# Designing a minibinder against ribosomal protein mL53

Target, large ribosomal subunit protein mL53 from Galdieria (possibly a single domain): MKLLPLSKLQKTLAQYRKPEILFRPVSKATVSFDPFDNNSASAREFLFHLRSRKVEKFLPNLVTEIEIFEKKESPRVKLEYVDGTQQHLVTSSMTLSDILSAIEQESRWKGEGMKTPSQLIMERKKKLSSRS

Starting binder, 93 residues: SKEKEVEQVKKYVKRAKTPEQKADVVNDLVEFAIYQVLDNPKLAEKANKLGEKLYKKLKKGKKLSKKEKKELIKVLKNSDDVMLQAYAKELEK

Predicted starting complex, target first:
């Protein structure tokens, strides 16, 4: 396997929607792979992006977890959403773009009409105030 | 957990038996290290050049020199990432 050139990494990053929007309803992401499996490249690339300094800076509350398989198993991305639901992607035939699109689709509809944590905290404080 | 990730890295390193597997391990770690320094083109290019050199050498079944190990450890330590730090510690043994 050959190291990816920086121009490919720049193209990949240009394909991302802003992480603070794309992952807004996501509380945890788990990436599972066998590093010796040729089909795990996109999952590993997704993980490298998730754990990059840029993503860490803009998404400090996103929990990320790695599982390195001890035997050959299909690569997976698991997303846990703030509403308590989960999304499971078996990524052996998915490109990085495919993975991002699947997450975008799920995040988009879960985020429609959703109040931010700040808005919910403000409403809760408002209710408590009016009771006194 | 961080302890679970460190343990996984140790097992990963031990599983790399063939020249190709050892080369693949280094390739992954260097690529991940590049993602940590994308905002520093000099460091990213330096890491990329080192990774290409070491990948080719390991794929041929050769061992890393003491100097090459030190260079790799330095690249991995450019990041606070738990996985990269655990691998750097394994190389220092």
């Amino acid at each position: 396997m050959k190291l990816l050139p920086l121009s490919k990494l720049q193209k990949t990053l240009a394909q991302y929607r802003k992480p603070e929007i794309l992952f807004r309803p996501v509380s945890k992401a788990t990436v599972s792979f066998d590093p010796f499996d040729n089909n795990s490249a996109s999952a590993r690339e997704f993980l490298f992006h998730l754990r990059s300094r840029k993503v860490e800076k803009f998404l400090p509350n996103l929990v990320t977890e790695i599982e390195i398989f001890e035997k050959k198993e299909s690569p997976r991305v698991k997303l846990e959403y703030v509403d308590g639901t989960q999304q499971h992607l078996v990524t052996s035939s998915m490109t990085l773009s495919d993975i991002l699109s699947a997450i975008e689709q799920e995040s988009r509809w879960k985020g429609e009409g959703m109040k931010t944590p700040s808005q919910l905290i403000m409403e809760r404080k408002k209710k408590l105030s009016s009771r006194s | 957990s961080k302890e679970k990730e460190v343990e996984q890295v140790k097992k990963y390193v031990k599983r790399a038996k063939t020249p190709e597997q050892k080369a693949d391990v280094v390739n992954d770690l260097v690529e991940f290290a590049i993602y940590q320094v994308l905002d520093n083109p000099k460091l990213a290019e330096k890491a990329n050049k080192l990774g290409e050199k070491l990948y080719k050498k390991l794929k041929k079944g050769k061992k890393l020199s003491k100097k090459e190990k030190k260079e790799l450890i330095k690249v991995l330590k450019n990041s606070d990432d738990v996985m990269l730090q655990a691998y750097a510690k394994e190389l220092e043994k």

The starting binder's first two helices cover a site built around the target's Pro35, Phe36, Phe48, Ile66 and Ile68. At its edges, the target's Asp34, Arg44, Arg51 and Glu70 form salt bridges with the binder. All structures and effects here come from computational prediction, not measurement. Each variant is compared with the parent sequence, the best design so far.

## The rim of the site

Ser1Arg, Arg15Lys and Ser79Tyr together are a large predicted loss for binding. The variant cannot be placed on the target with confidence. Neither binder serine has a stable contact in the parent, whereas Arg15 pairs with the target's Asp34, lies against Phe36 and Glu70, and hydrogen-bonds to the Phe69 backbone. Lysine may not sustain that network, but its effect is not isolated.

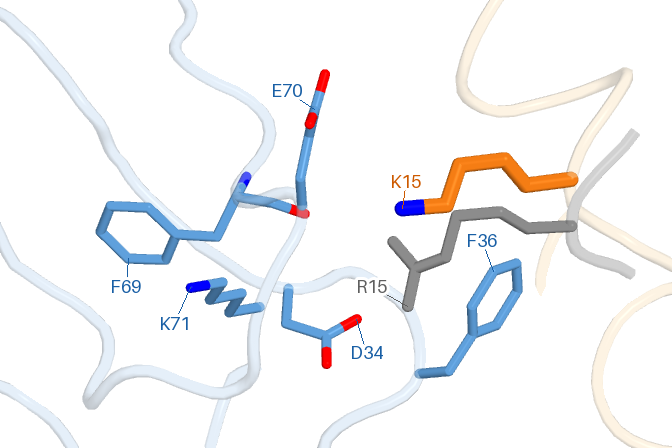
Arg15Lys near the target's Asp34, Phe36 and Glu70, with the old side chain gray, the new one orange and target residues blue. These views use one predicted model apiece and draw its polar contacts as dashes; the discussion ignores those that don't recur across predictions.

In the Asn48Gln variant, predicted recognition of the target is intact. On binder helix 3, asparagine only grazes the target's Leu3, while the longer glutamine reaches Leu6 and hydrogen-bonds to the Leu4 backbone. These contacts bring no clear advantage, and the parent stays.

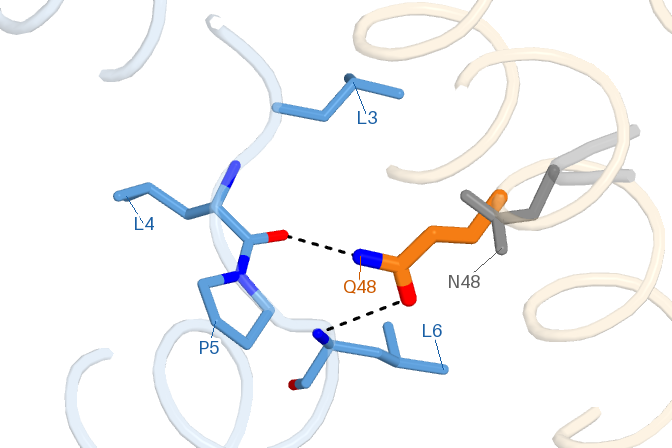
Asn48Gln beside target residues Leu3 to Leu6.

With Ser79Asn in place, the binder is predicted to match the parent sequence. Neither side chain at this loop position holds a contact with the target, which probably explains the indifference.

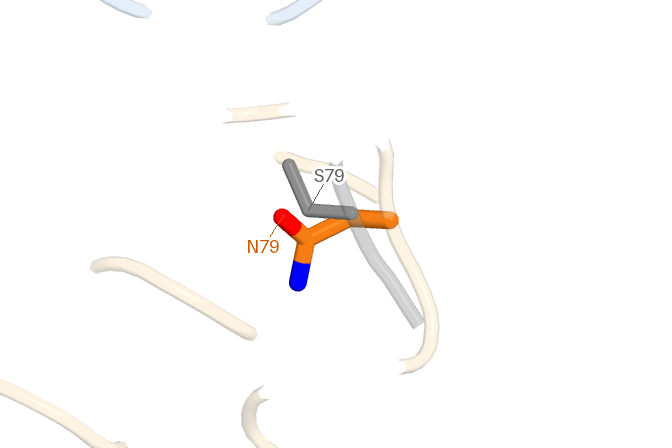
Ser79Asn, with the old binder overlaid on the new pose and no target residue close enough to draw.

## Helix 2 and its neighbors

Checked in silico, Asp28Gln looks like a binder upgrade. Aspartate on helix 2 forms a salt bridge with the target's Arg44. Glutamine gives up the charge pair but still rests against Arg44 and adds a hydrogen bond to the Pro35 backbone, while binder Tyr12 shifts from the target's Phe36 to Phe33. A longer side chain able to donate a hydrogen bond seems to suit this spot. The variant becomes the parent.

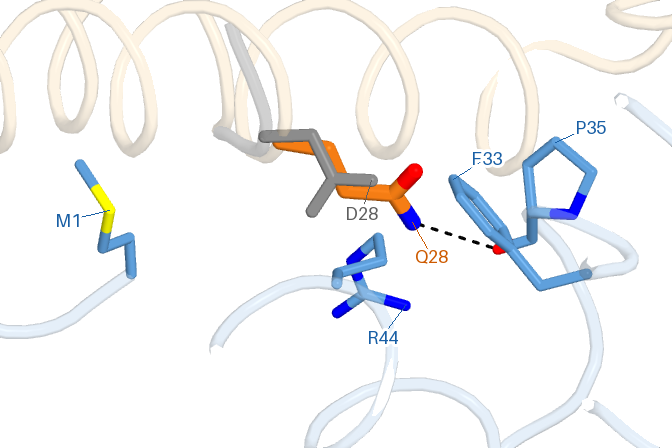
Asp28Gln among the target's Phe33, Pro35 and Arg44.

The combination of Gln21Arg, Leu38Met and Asn48Glu is likely a wash. Binder positions 21 and 38 keep their respective partners, the target's Phe36 and Leu13. Glu48 meets the target's Pro5 and Leu6 and bonds to the Leu6 backbone, but again a longer residue here comes with no net gain. The parent is unchanged.

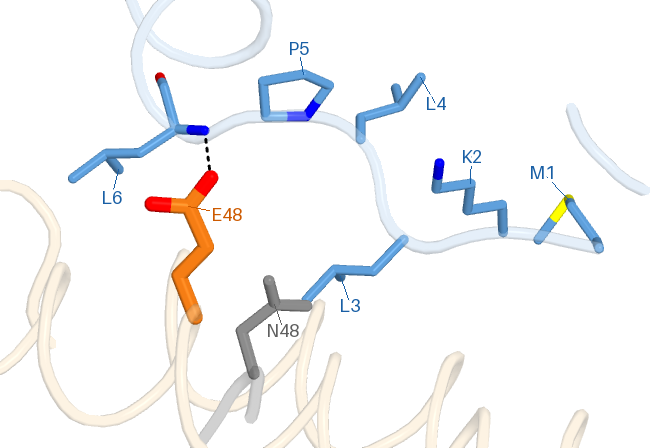
Asn48Glu alongside target residues Met1 to Leu6.

For Asn27Leu with Asn48Gln, the predicted call is enhanced binding. Asn27 hardly reaches the target's Met1, whereas leucine lies against Met1, Lys2 and Leu3, a plausible fit for this largely nonpolar tail. Gln48 contacts the target's Leu3 and Leu6 and bonds to the Leu4 backbone. Its earlier neutrality points toward Leu27, though that test used a different parent. Both mutations carry forward.

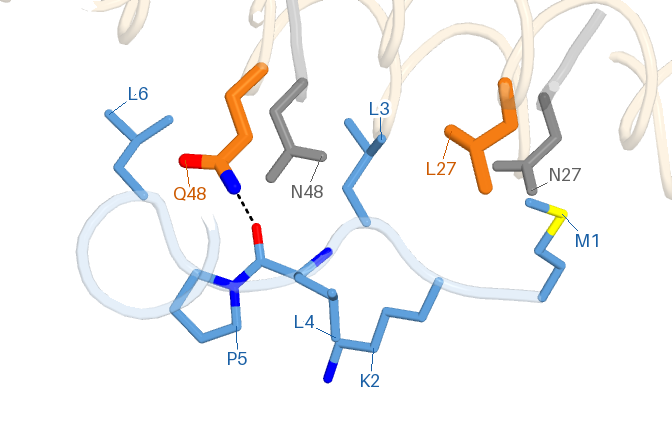
Asn27Leu and Asn48Gln along the target's tail, Met1 to Leu6.

## Helix 1 and the periphery

Glu5Asp, Lys11Tyr and Ala16Ile together are a large loss for predicted binding. Asp5 preserves the salt bridge to the target's Arg51, and position 16 still only skims Phe36. Tyr11 keeps the target's Ile68 but loses lysine's salt bridge to Glu70. That missing charge is a plausible cause, though the three mutations cannot be separated.

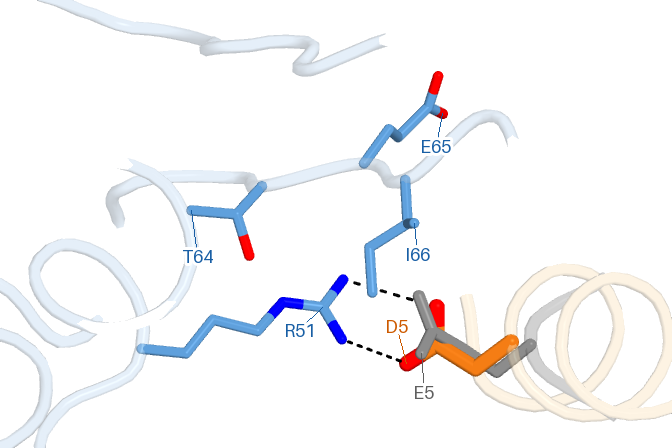
Glu5Asp near the target's Arg51, Glu65 and Ile66.

In the Asn78Gln variant, modelled recognition is unchanged. Neither amide on binder helix 4 engages the target steadily, so the extra length apparently has nothing to act on. The parent stays.

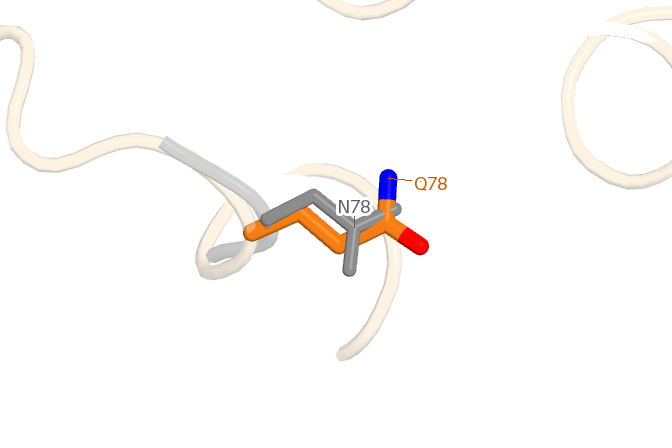
Asn78Gln, with no target residue near enough to show.

## Around the target's Phe48 and N-terminal tail

With Glu31Asp in place, the binder is expected to perform like the parent, which is kept. Both acids touch the target's Leu3. The shorter one no longer sits close to the target's like-charged Glu45, but relieving that proximity yields no evident benefit.

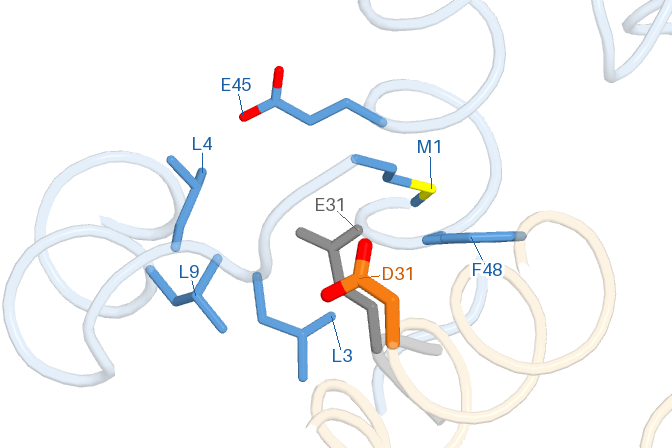
Glu31Asp near the target's Leu3, Glu45 and Phe48.

Checked in silico, Tyr12Phe with Phe32Leu and Gln36Glu looks like a downgrade. Binder Phe12 keeps the target's Pro35 and Ile68 but loses Phe33 and Ile66, while Leu32 keeps Phe48 but loses Arg51. Glu36 drops a hydrogen bond to the target's Arg51 backbone and lands by Ser52, near the like-charged Glu56. Thinner packing and repulsion could both contribute.

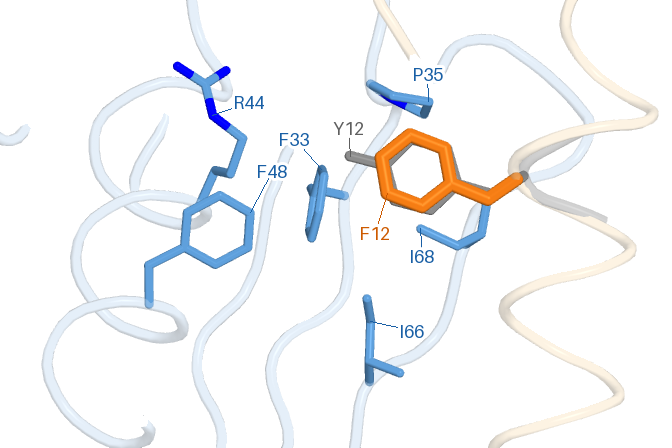
Tyr12Phe among the target's Phe33, Pro35, Ile66 and Ile68.

The set Gln21Ile, Asp24Glu and Glu31Leu is likely a major setback. Binder Ile21 still meets the target's Phe36, and Leu31 trades Leu3 for Leu4 and Phe48. Glu24 loses aspartate's contact with Phe36 and only brushes Met1, while helix 1 contacts rearrange. These changes do not readily explain so large a drop.

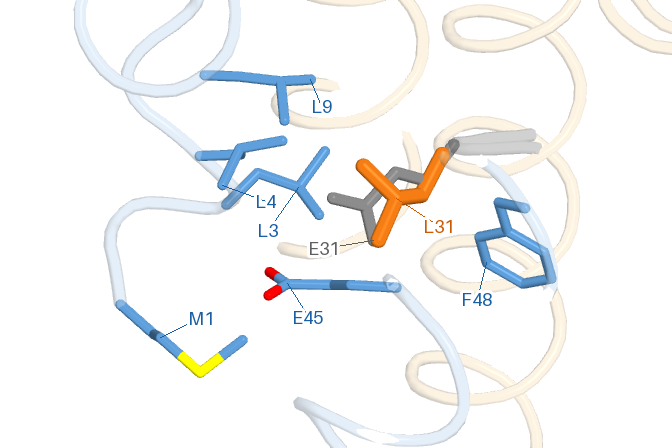
Glu31Leu near the target's Leu3, Leu4 and Phe48.

For Leu38Ala, the predicted call is no effect on binding. This binder loop leucine rests on the target's Leu9 and Gln10, with a backbone hydrogen bond to the latter, whereas alanine just grazes Leu9 and Leu13. Binder residues 24, 27 and 28 also let go of the target's Met1. Bulk at position 38 appears dispensable, though the parent retains leucine.

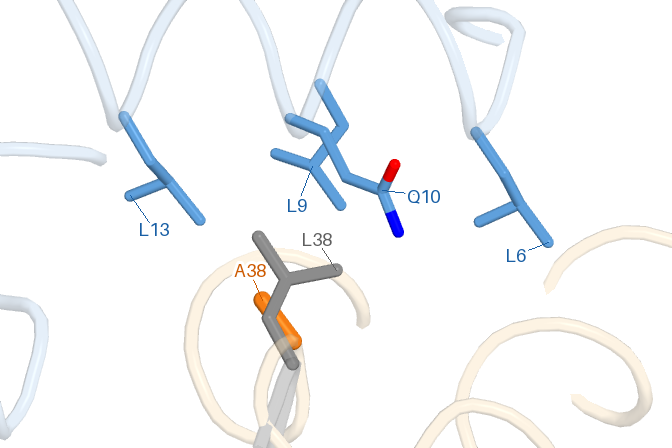
Leu38Ala facing the target's Leu9, Gln10 and Leu13.

Leu27Val with Met83Arg is a large predicted loss for binding. Valine keeps only Leu3 of leucine's partners on the target's tail. On binder helix 5, Met83 lies against the target's Phe48 and Ile66; arginine loses Phe48 and brings a positive charge close to Arg51. Either the reduced packing or the repulsion could be responsible.

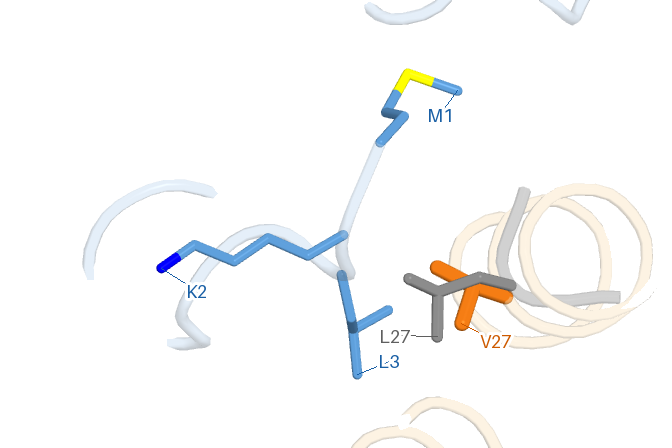
Leu27Val beside the target's Met1, Lys2 and Leu3.

In the variant with Gln8Lys, Tyr12Trp and Tyr35Phe, predicted recognition is better. Binder Lys8 adds a salt bridge to the target's Glu67, and its backbone hydrogen bond partner is Ile66 instead of Ile68. The larger Trp12 keeps tyrosine's partners and also reaches the target's Phe48. Phe35 gives up hydrogen bonds to the target's Glu45 and His49 but still lies against them, Leu9 and Phe48. No mutation can be credited alone, and all three enter the parent.

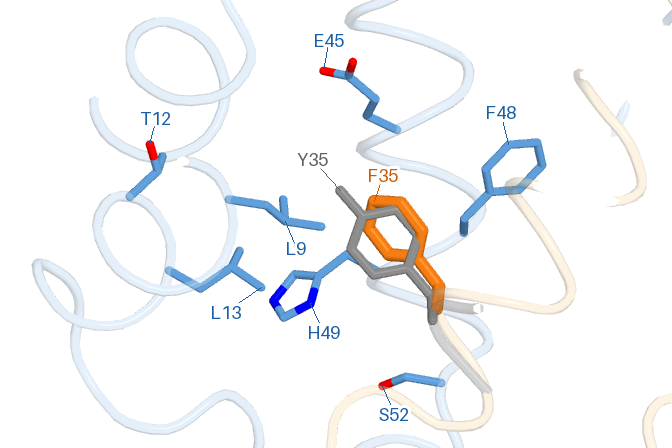
Tyr35Phe among the target's Leu9, Glu45, Phe48 and His49.

With Leu27Gly in place, the binder is predicted to underperform the parent. Leucine covers the target's Met1 and Leu3, while glycine scarcely meets Leu3. This single change supports a role for leucine's nonpolar bulk, although glycine may also destabilize the helix.

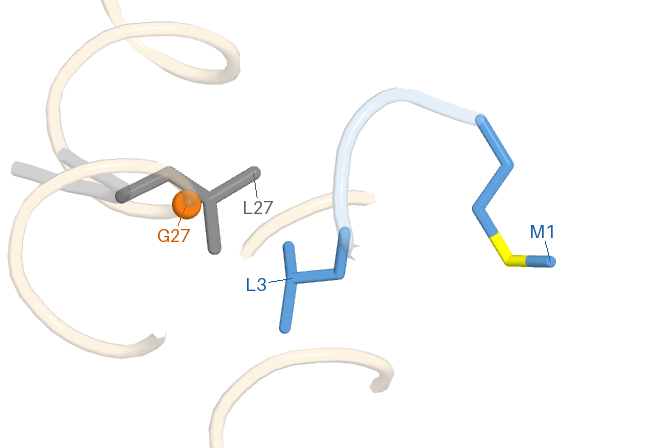
Leu27Gly next to the target's Met1 and Leu3.

## The flanks of the interface

Checked in silico, Tyr55Thr looks like a downgrade. From binder helix 3, tyrosine lies against the target's Met1 and hydrogen-bonds to its backbone. Threonine, probably too short, makes no lasting contact. Binder Asp81 and Met83 also lose the target's Arg51, so the cost may not be purely local.

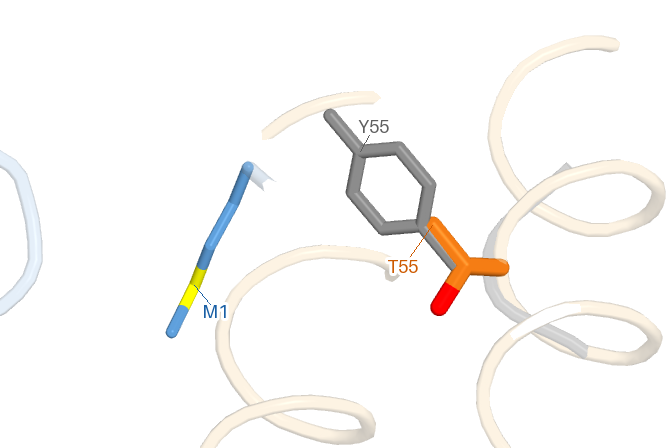
Tyr55Thr near the target's Met1.

Ile34Trp is likely a setback. On binder helix 2, isoleucine lightly touches the target's Leu3 and Leu6, while tryptophan presses against both, plus Leu4 and Leu9. Elsewhere, binder Trp12 loses the target's Ile66, Arg15 loses Ile68 and Asp24 loses Met1, although new polar contacts appear. The bulky ring may nudge the binder out of its better fit.

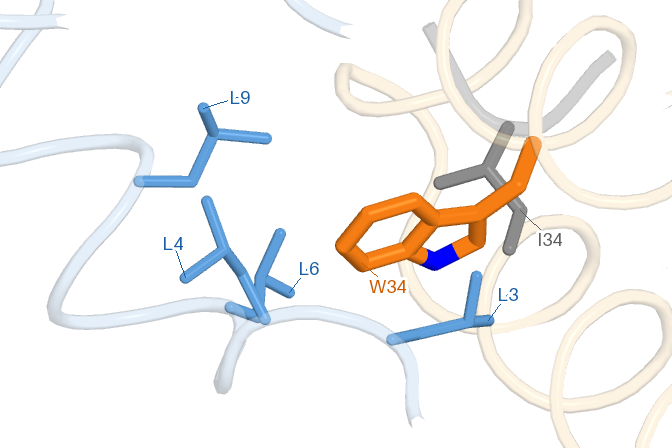
Ile34Trp against the target's Leu3, Leu4, Leu6 and Leu9.

For Asn78Ser, the predicted call is unchanged binding. In this parent, binder Asn78 has a backbone hydrogen bond with the target's Arg53. It disappears with serine, as does the bond from binder Gln48 to the Leu4 backbone, suggesting that neither is essential. The parent stays.

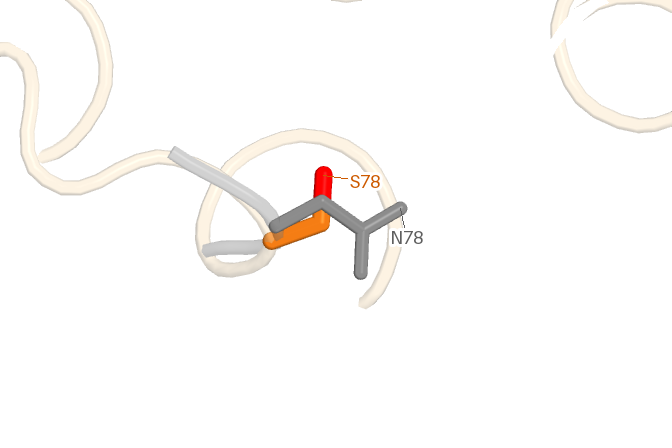
Asn78Ser, with no target residue within drawing range.

## What the target wants from a binder

The best design carries Gln8Lys, Tyr12Trp, Asn27Leu, Asp28Gln, Tyr35Phe and Asn48Gln. It is predicted to bind far better than the start, with a confidently modelled interface.

Final sequence: SKEKEVEKVKKWVKRAKTPEQKADVVLQLVEFAIFQVLDNPKLAEKAQKLGEKLYKKLKKGKKLSKKEKKELIKVLKNSDDVMLQAYAKELEK

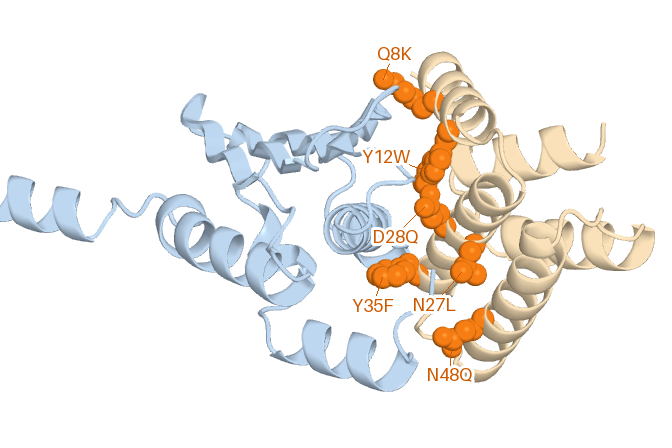
The final complex, with the target pale blue, the binder pale orange and side chains that differ from the start as orange spheres.

The predictions favor aromatic binder residues at positions 12, 32 and 35 around the target's Phe48, with Trp12 spanning to Phe33, Pro35, Ile66 and Ile68. They favor glutamine at 28 for the Pro35 backbone, and Leu27 and Tyr55 for the target's N-terminal tail. Single mutations support positions 27, 28 and 55; evidence for the aromatic trio comes only from combinations.

At the rim, the favored design pairs binder Lys8, Lys11 and Arg15 with the target's Glu67, Glu70 and Asp34, and binder Glu5 and Asp81 with Arg51, though no pair is tested alone. Binder positions 38, 48 and 78 tolerate the substitutions tried, as do aspartate at 31 and asparagine at 79.

The predictions argue against shrinking binder residues 27 or 55, against tryptophan at 34 and, more tentatively, against placing like charges near the target's Arg51 or Glu56. Added contacts at one position are not enough if the fit suffers elsewhere.